Side-chain changes in a minibinder against a CMP/dCMP-type deaminase domain-containing protein

Target sequence, from Gammaproteobacteria: MMHTTIPLPDWLETLNRQSAPFASTRDAMAFVLAAASHNSGDGGGPFAAAVLDANLNLVAVGVNRVVAAQGSILHAEMVALLLAQQRLGSHDLASHGHFTLVTSCAPCAMCLGAIPFSGVQRVVCGARGEDAEAIGFDEGDKPDSWAQKLIDRGIAVELDVARDSAVAVLAEYRERGGVVY

Starting binder, 92 residues: GEEEKEALKQAYWRAIIKYYAIRTSLYALLWKLKKAAELVNSGAESEVDPDLSGFSSDELEEMADNVREALKILEEIRQQIEKDYKKAKAAL

The two are predicted to dock like this:
């Protein structure tokens, strides 16, 4: 039998075991931004994402480990979705209820392609793609209408949630000389 | 045992998450104050964030200095939290 493991930091496992529901998606974004900030100081990129159930319980939280784990697909959204799906035992989260992806920054082209397959019904974003591009990250080739394309597939999109704080996380990463890709 | 170790880890990370939440808010405020001071100094006072309108450049700089001091105090608190965690962990 062949196994592959993704080296994720031990503190992320501890965060993934927290059990108190968030009071709101804005409070969940504060948690996500805090994880992104810590990850920036632990060899990762300034991005985090969380999957929440209908009661705002944390199902999974992911962070960017592209450089730290040497995998270009290890964006925060991809890690969060993978962990949530493994925890629920389903490639389609919709089979288990209503789920929200809370992400520190609007998805890049890769993550945008993954979201419709994941089974989430809602995406909540902090920073915009142009905020990440302003500090040098490549968001890929995605249509200007990306949010409407998700909405057309029945996925609700909320932008600019705590955007000032989300931008501050990105700005601090850049000021510290963080690796961009 | 393992239950005590897990409870300690959860308490530590709850505190660290709060630290980062406060830090991010203070850093965002610092950024806004610096931008406002630049706009006032360049004569573009009408472009200042409405929450910061009416302050002089000197007032905005003083506010920024206070935020920097708050960030220093916050970092001292983080260091104490880590020190307390390591001590408690070693006692288990």
């Amino acid at each position: 039998m062949m196994h592959t493991t993704i080296p994720l930091p031990d503190w992320l496992e501890t965060l993934n075991r927290q059990s108190a529901p968030f009071a709101s998606t804005r409070d969940a974004m504060a948690f996500v931004l805090a994880a992104a900030s810590h990850n920036s100081g632990d060899g990762g990129g300034p991005f985090a994402a969380a999957v929440l159930d209908a009661n705002l319980n944390l199902v999974a939280v992911g962070v960017n480990r592209v450089v730290a784990a040497q995998g270009s697909i290890l964006h925060a959204e991809m890690v969060a979705l993978l962990l949530a799906q493994q925890r629920l035992g389903s490639h389609d989260l919709a089979s288990h209820g209503h789920f929200t992806l809370v992400t520190s920054c609007a998805p890049c082209a890769m993550c945008l392609g993954a979201i419709p397959f994941s089974g989430v019904q809602r995406v909540v974003c902090g920073a915009r793609g142009e905020d990440a591009e302003a500090i040098g990250f490549d968001e890929g080739d995605k249509p200007d209408s990306w949010a409407q394309k998700l909405i057309d597939r029945g996925i609700a999109v909320e932008l600019d949630v705590a955007r000032d704080s989300a931008v501050a996380v990105l700005a601090e990463y850049r000021e510290r000389g963080g690796v961009v890709y | 045992g393992e239950e005590e170790k897990e409870a300690l880890k959860q308490a530590y990370w709850r505190a660290i998450i709060k630290y980062y939440a406060i830090r991010t808010s203070l850093y965002a405020l610092l950024w806004k104050l610096k931008k406002a001071a630049e706009l006032v100094n360049s004569g573009a006072e009408s472009e200042v964030d409405p929450d910061l309108s009416g302050f002089s450049s000197d007032e905005l700089e003083e506010m920024a200095d206070n935020v920097r001091e708050a960030l220093k105090i916050l970092e001292e608190i983080r260091q104490q939290i880590e020190k307390d965690y390591k001590k408690a962990k070693a006692a288990l």

The site was mostly helical and drew on three stretches of the target: Asp10 to Gln18, Ala30 to His38, and Asp164 to Arg176. The binder faced it with its first helix. All structures and outcomes were computed, and nothing was measured in a laboratory. Each variant was compared with the baseline, the best design up to that point.

Variant 1. Threonine 24, which rested against target Ser165, was changed to isoleucine. Predicted affinity increased, and this became the baseline. Ile24 kept that contact and reached target Leu33, Ser37 and Val169, while binder Trp31 gained target Ala171. The larger, nonpolar side chain probably filled the space between target helices better.

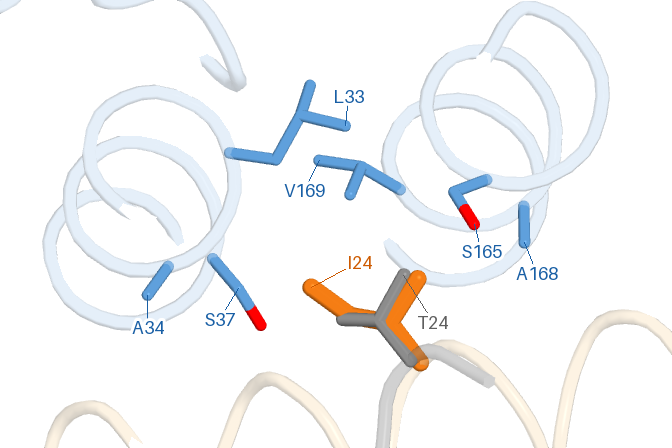
Threonine 24 (gray) to isoleucine (orange), with target residues including Leu33, Ser37, Ser165 and Val169 in blue. Each close-up shows one of several predicted models, with close polar atoms joined by dashes; the text goes by what most predictions agree on, which may be fewer bonds.

Variant 2. Lysine 9, near the like-charged target Arg17, was changed to glutamate, and arginine 14, which had no stable target contact, to glutamine. Computed binding went down sharply. Glu9 only grazed target Thr14, Gln14 made no lasting contact, and binder Glu6 stopped packing against target Arg17. These small shifts did not explain so large a loss.

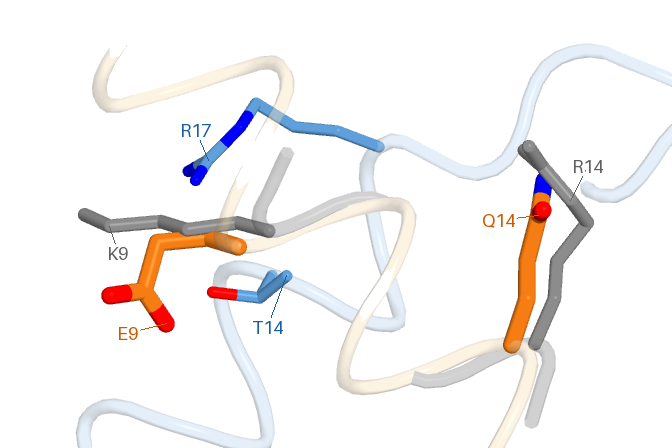
Lysine 9 to glutamate and arginine 14 to glutamine, with target Thr14 and Arg17.

Variant 3. Glutamate 6, packed against and salt-bridged to target Arg17, was changed to aspartate. Isoleucine 17, lying on target Leu15, Phe31 and Ala34, was changed to methionine. The variant came out about level in the prediction and was not kept. Asp6 preserved the salt bridge, and Met17 added target Ala35 to the existing contacts. Each change apparently retained the chemistry that mattered.

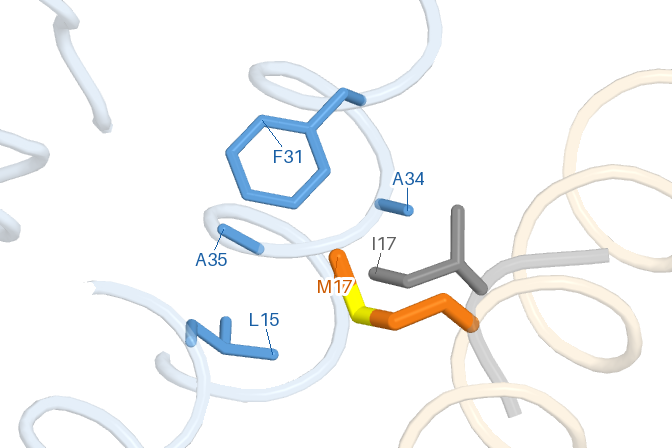
Isoleucine 17 to methionine, with target Leu15, Phe31, Ala34 and Ala35.

Variant 4. Isoleucine 17, on the target's Leu15 patch, was changed to tyrosine, and isoleucine 24, against target Leu33, Ser37, Ser165 and Val169, to lysine. The pair came out far behind in the prediction, with no reliable placement of the binder. A bulky ring and a charge may both have fitted these largely nonpolar spots poorly, but this variant could not separate them.

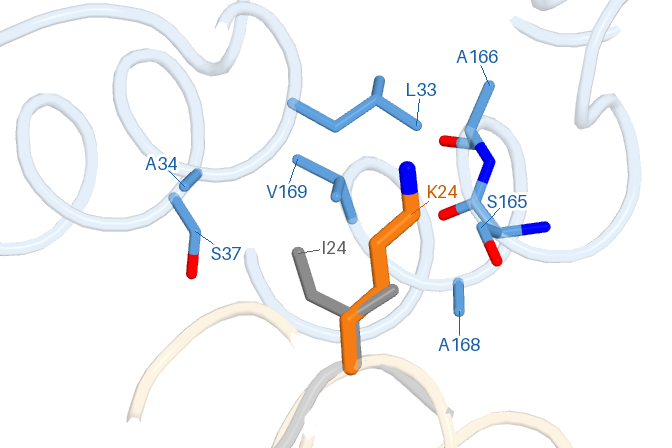
Isoleucine 24 to lysine, overlaid on the earlier design's pose, with target Leu33, Ser37, Ser165 and Val169.

Variant 5. Isoleucine 17, touching target Leu15, Phe31 and Ala34, was changed to methionine alone. Predicted affinity was essentially unchanged, and isoleucine stayed. Met17 again extended to target Ala35, suggesting that either aliphatic side chain covered the patch adequately.

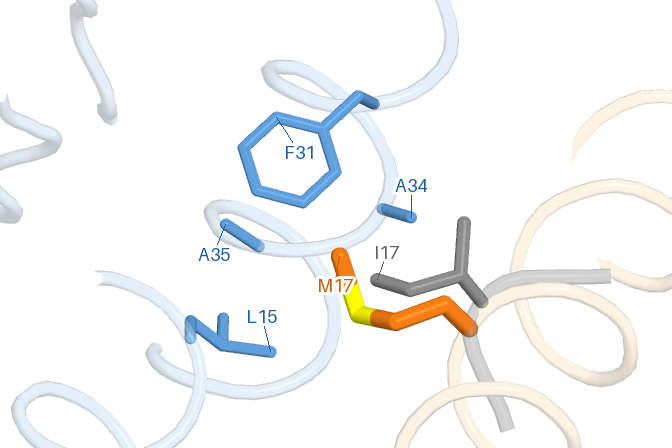
Isoleucine 17 to methionine, beside target Leu15, Phe31, Ala34 and Ala35.

Variant 6. Tyrosine 20, lying on target Ala34, Ser37 and His38 and hydrogen-bonded to the histidine, was changed to glutamate. Tyrosine 27, on target Ala168 and Glu172, was changed to valine. Computed binding went up, and both changes entered the baseline. Glu20 packed against target Ala34 and Ser37 and hydrogen-bonded to the serine, while Val27 retained target Glu172. Binder Ala21 and Ala28 now met target Ala30 and Asp164, respectively, though binder Glu6, Trp13 and Ile24 lost some packing. Removing two large rings may have let the helix settle closer, but neither change could be credited alone.

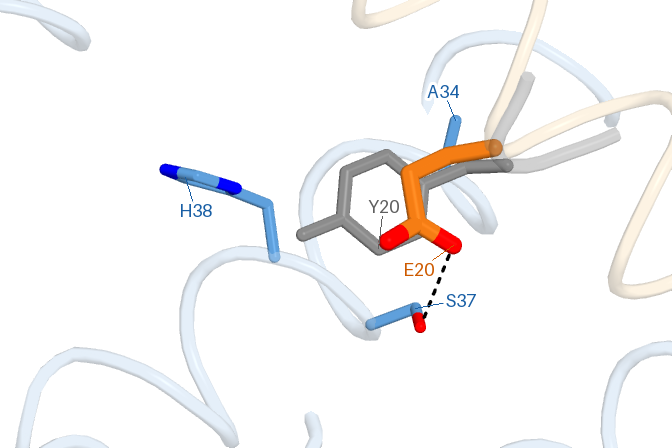
Tyrosine 20 to glutamate, with target Ala34, Ser37 and His38.

Variant 7. Glutamine 10, hydrogen-bonded to the backbone of target Thr14, was changed to isoleucine. Computed binding held steady, and the baseline stood. Ile10 merely brushed target Thr14 and Arg17, so the lost hydrogen bond had probably contributed little.

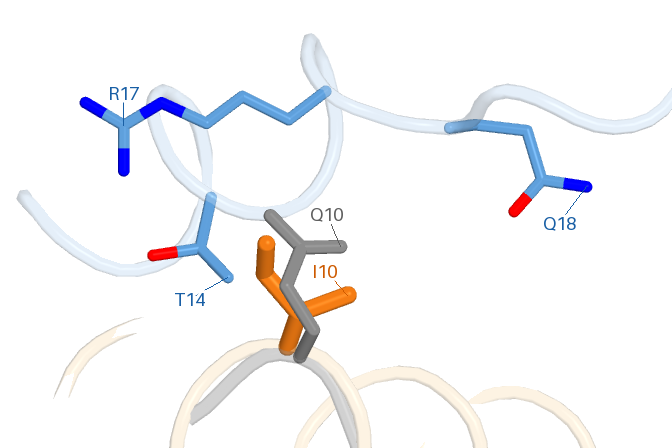
Glutamine 10 to isoleucine, with target Thr14, Arg17 and Gln18.

Variant 8. Isoleucine 24, now seated against target Ser37, Ser165 and Val169, was changed to phenylalanine. Predicted affinity decreased greatly. Phe24 gave up target Ser165 and reached Ala168 and Glu172, and binder Ala21 left target Ala30. The ring was probably too large for the space and displaced the helix.

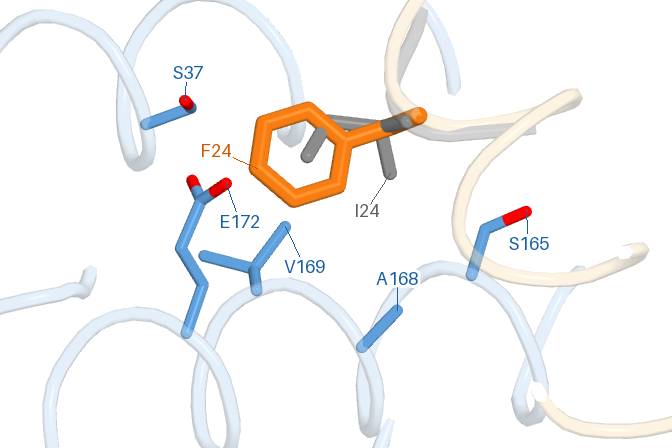
Isoleucine 24 to phenylalanine, with target Ser37, Ser165, Ala168, Val169 and Glu172.

Variant 9. Isoleucine 17, on target Leu15, Phe31 and Ala34, was changed to alanine, and glutamate 20, hydrogen-bonded to target Ser37, to phenylalanine. The prediction put this variant far behind and gave no dependable binding arrangement. Alanine would leave the nonpolar patch uncovered, and phenylalanine could not make the hydrogen bond, so either or both may have been responsible.

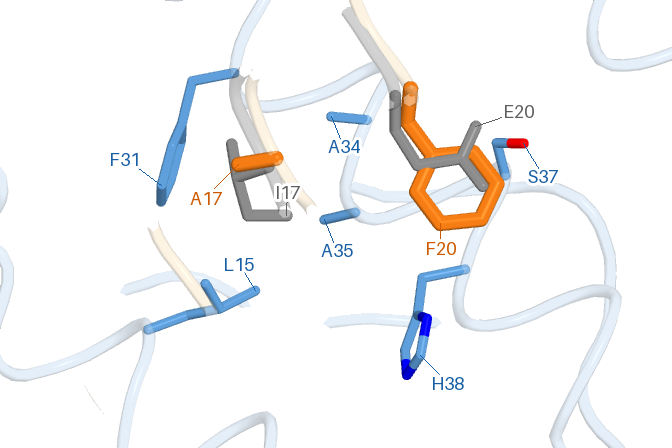
Glutamate 20 to phenylalanine and isoleucine 17 to alanine, with target Leu15, Phe31, Ala34, Ser37 and His38.

Variant 10. Glutamate 6, salt-bridged to target Arg17, was changed to aspartate alone. Predicted affinity stayed about the same, and the change was not adopted. Asp6 formed the same bridge, so side-chain length seemed unimportant here.

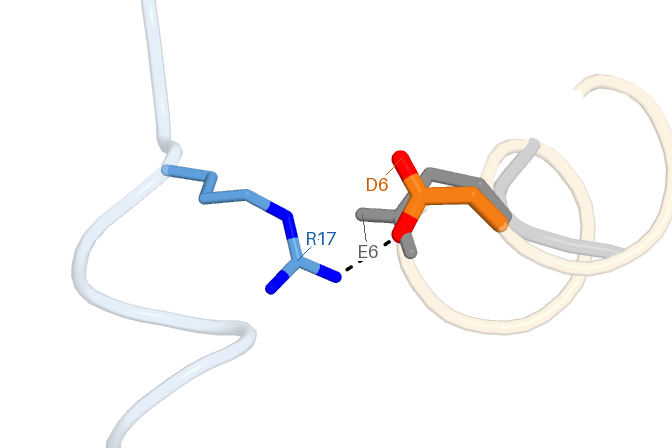
Glutamate 6 to aspartate, with target Arg17.

Variant 11. Glutamate 20, which touched target Ala34 and hydrogen-bonded to Ser37, was changed to aspartate. Computed binding went down. Asp20 kept target Ala34 but lost Ser37, and binder Ala21 lost target Ala30. With charge conserved, the likely cause was that aspartate, one methylene shorter, could not reach the serine hydroxyl.

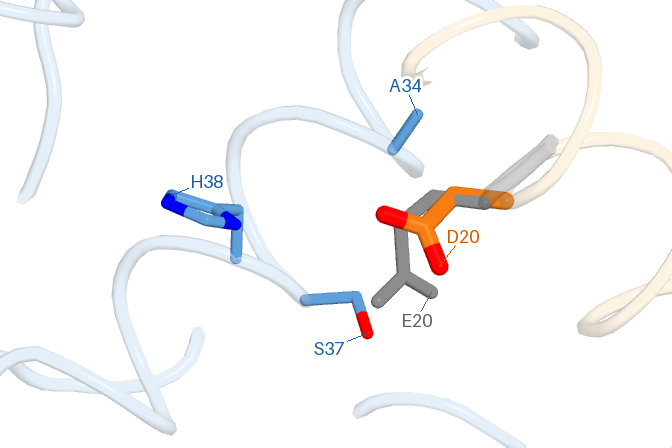
Glutamate 20 to aspartate, with target Ala34, Ser37 and His38.

Variant 12. Isoleucine 17, still on target Leu15, Phe31 and Ala34, was changed to methionine, now alongside binder Glu20 and Val27. The variant came out even in the prediction, and isoleucine remained. Met17 additionally touched target Ala35 and His38, but the wider reach seemed to add little to a patch already covered.

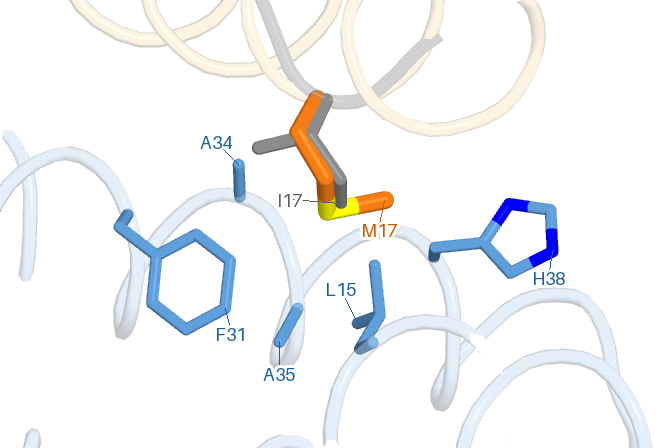
Isoleucine 17 to methionine, with target Leu15, Phe31, Ala34, Ala35 and His38.

Variant 13. Alanine 21, against target Ala30, was changed to isoleucine, and serine 25, grazing target Ser165, to asparagine. Computed binding scarcely moved, and neither change was carried forward. Ile21 stayed on target Ala30, and Asn25 hydrogen-bonded to target Ser165. That bond may only have replaced one to water.

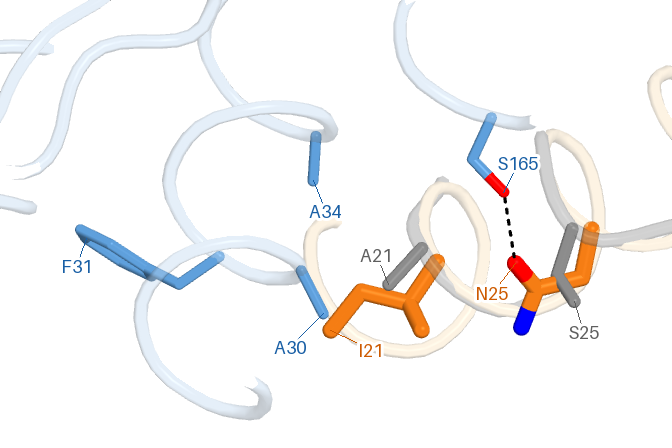
Alanine 21 to isoleucine and serine 25 to asparagine, with target Ala30, Phe31, Ala34 and Ser165.

Variant 14. Isoleucine 24, packed against target Ser37, Ser165 and Val169, was changed to serine. Predicted affinity decreased steeply. Ser24 only skimmed those residues and target Ala168, and binder Ala21 lost target Ala30. A new hydrogen bond from binder Glu20 to target His38 did not compensate. Serine was probably too small and polar to fill the space, consistent with threonine's weaker showing.

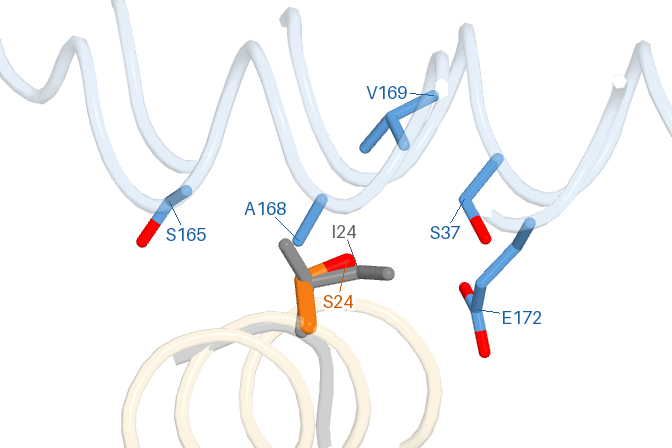
Isoleucine 24 to serine, with target Ser37, Ser165, Ala168, Val169 and Glu172.

Variant 15. Isoleucine 17, covering target Leu15, Phe31 and Ala34, was changed to tyrosine alone. This variant came out behind in the prediction. Of those contacts, Tyr17 kept only Ala34. The rigid ring apparently could not fit where isoleucine and flexible methionine did.

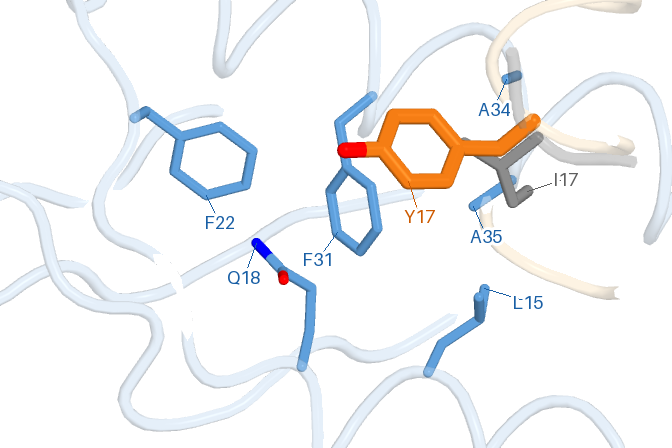
Isoleucine 17 to tyrosine, with target Leu15, Phe31 and Ala34 among the residues drawn.

The best design was variant 6, carrying Glu20, Ile24 and Val27. It came out far ahead of the start in the prediction, with a confidently modelled interface.

Final binder: GEEEKEALKQAYWRAIIKYEAIRISLVALLWKLKKAAELVNSGAESEVDPDLSGFSSDELEEMADNVREALKILEEIRQQIEKDYKKAKAAL

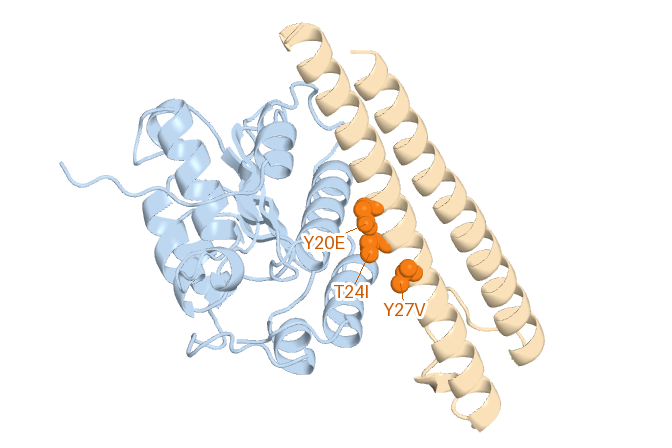
The final complex, with the target pale blue, the binder pale orange and side chains that differ from the start as orange spheres.

The predictions favored medium-sized aliphatic side chains at two binder positions. Position 24, against target Ser37, Ser165 and Val169, did best with isoleucine, and the smaller serine and threonine and bulkier phenylalanine are to be avoided. Position 17, on target Leu15, Phe31 and Ala34, accepted isoleucine or methionine but fared worse with tyrosine. Between them, position 20 favored glutamate, long enough to hydrogen-bond to target Ser37, over aspartate. Its advantage over tyrosine was seen only together with Val27.

Binder Trp13 and Trp31 packed on either side of this core, and Arg23 and Lys32 formed salt bridges with target Glu172 and Asp164, respectively, although none was varied. Position 6 accepted either acidic residue, and positions 10, 21 and 25 tolerated the changes tried, whereas replacing binder Lys9 and Arg14 together was strongly disfavored. Overall, the predictions favored a close fit at the center of the site over additional contacts.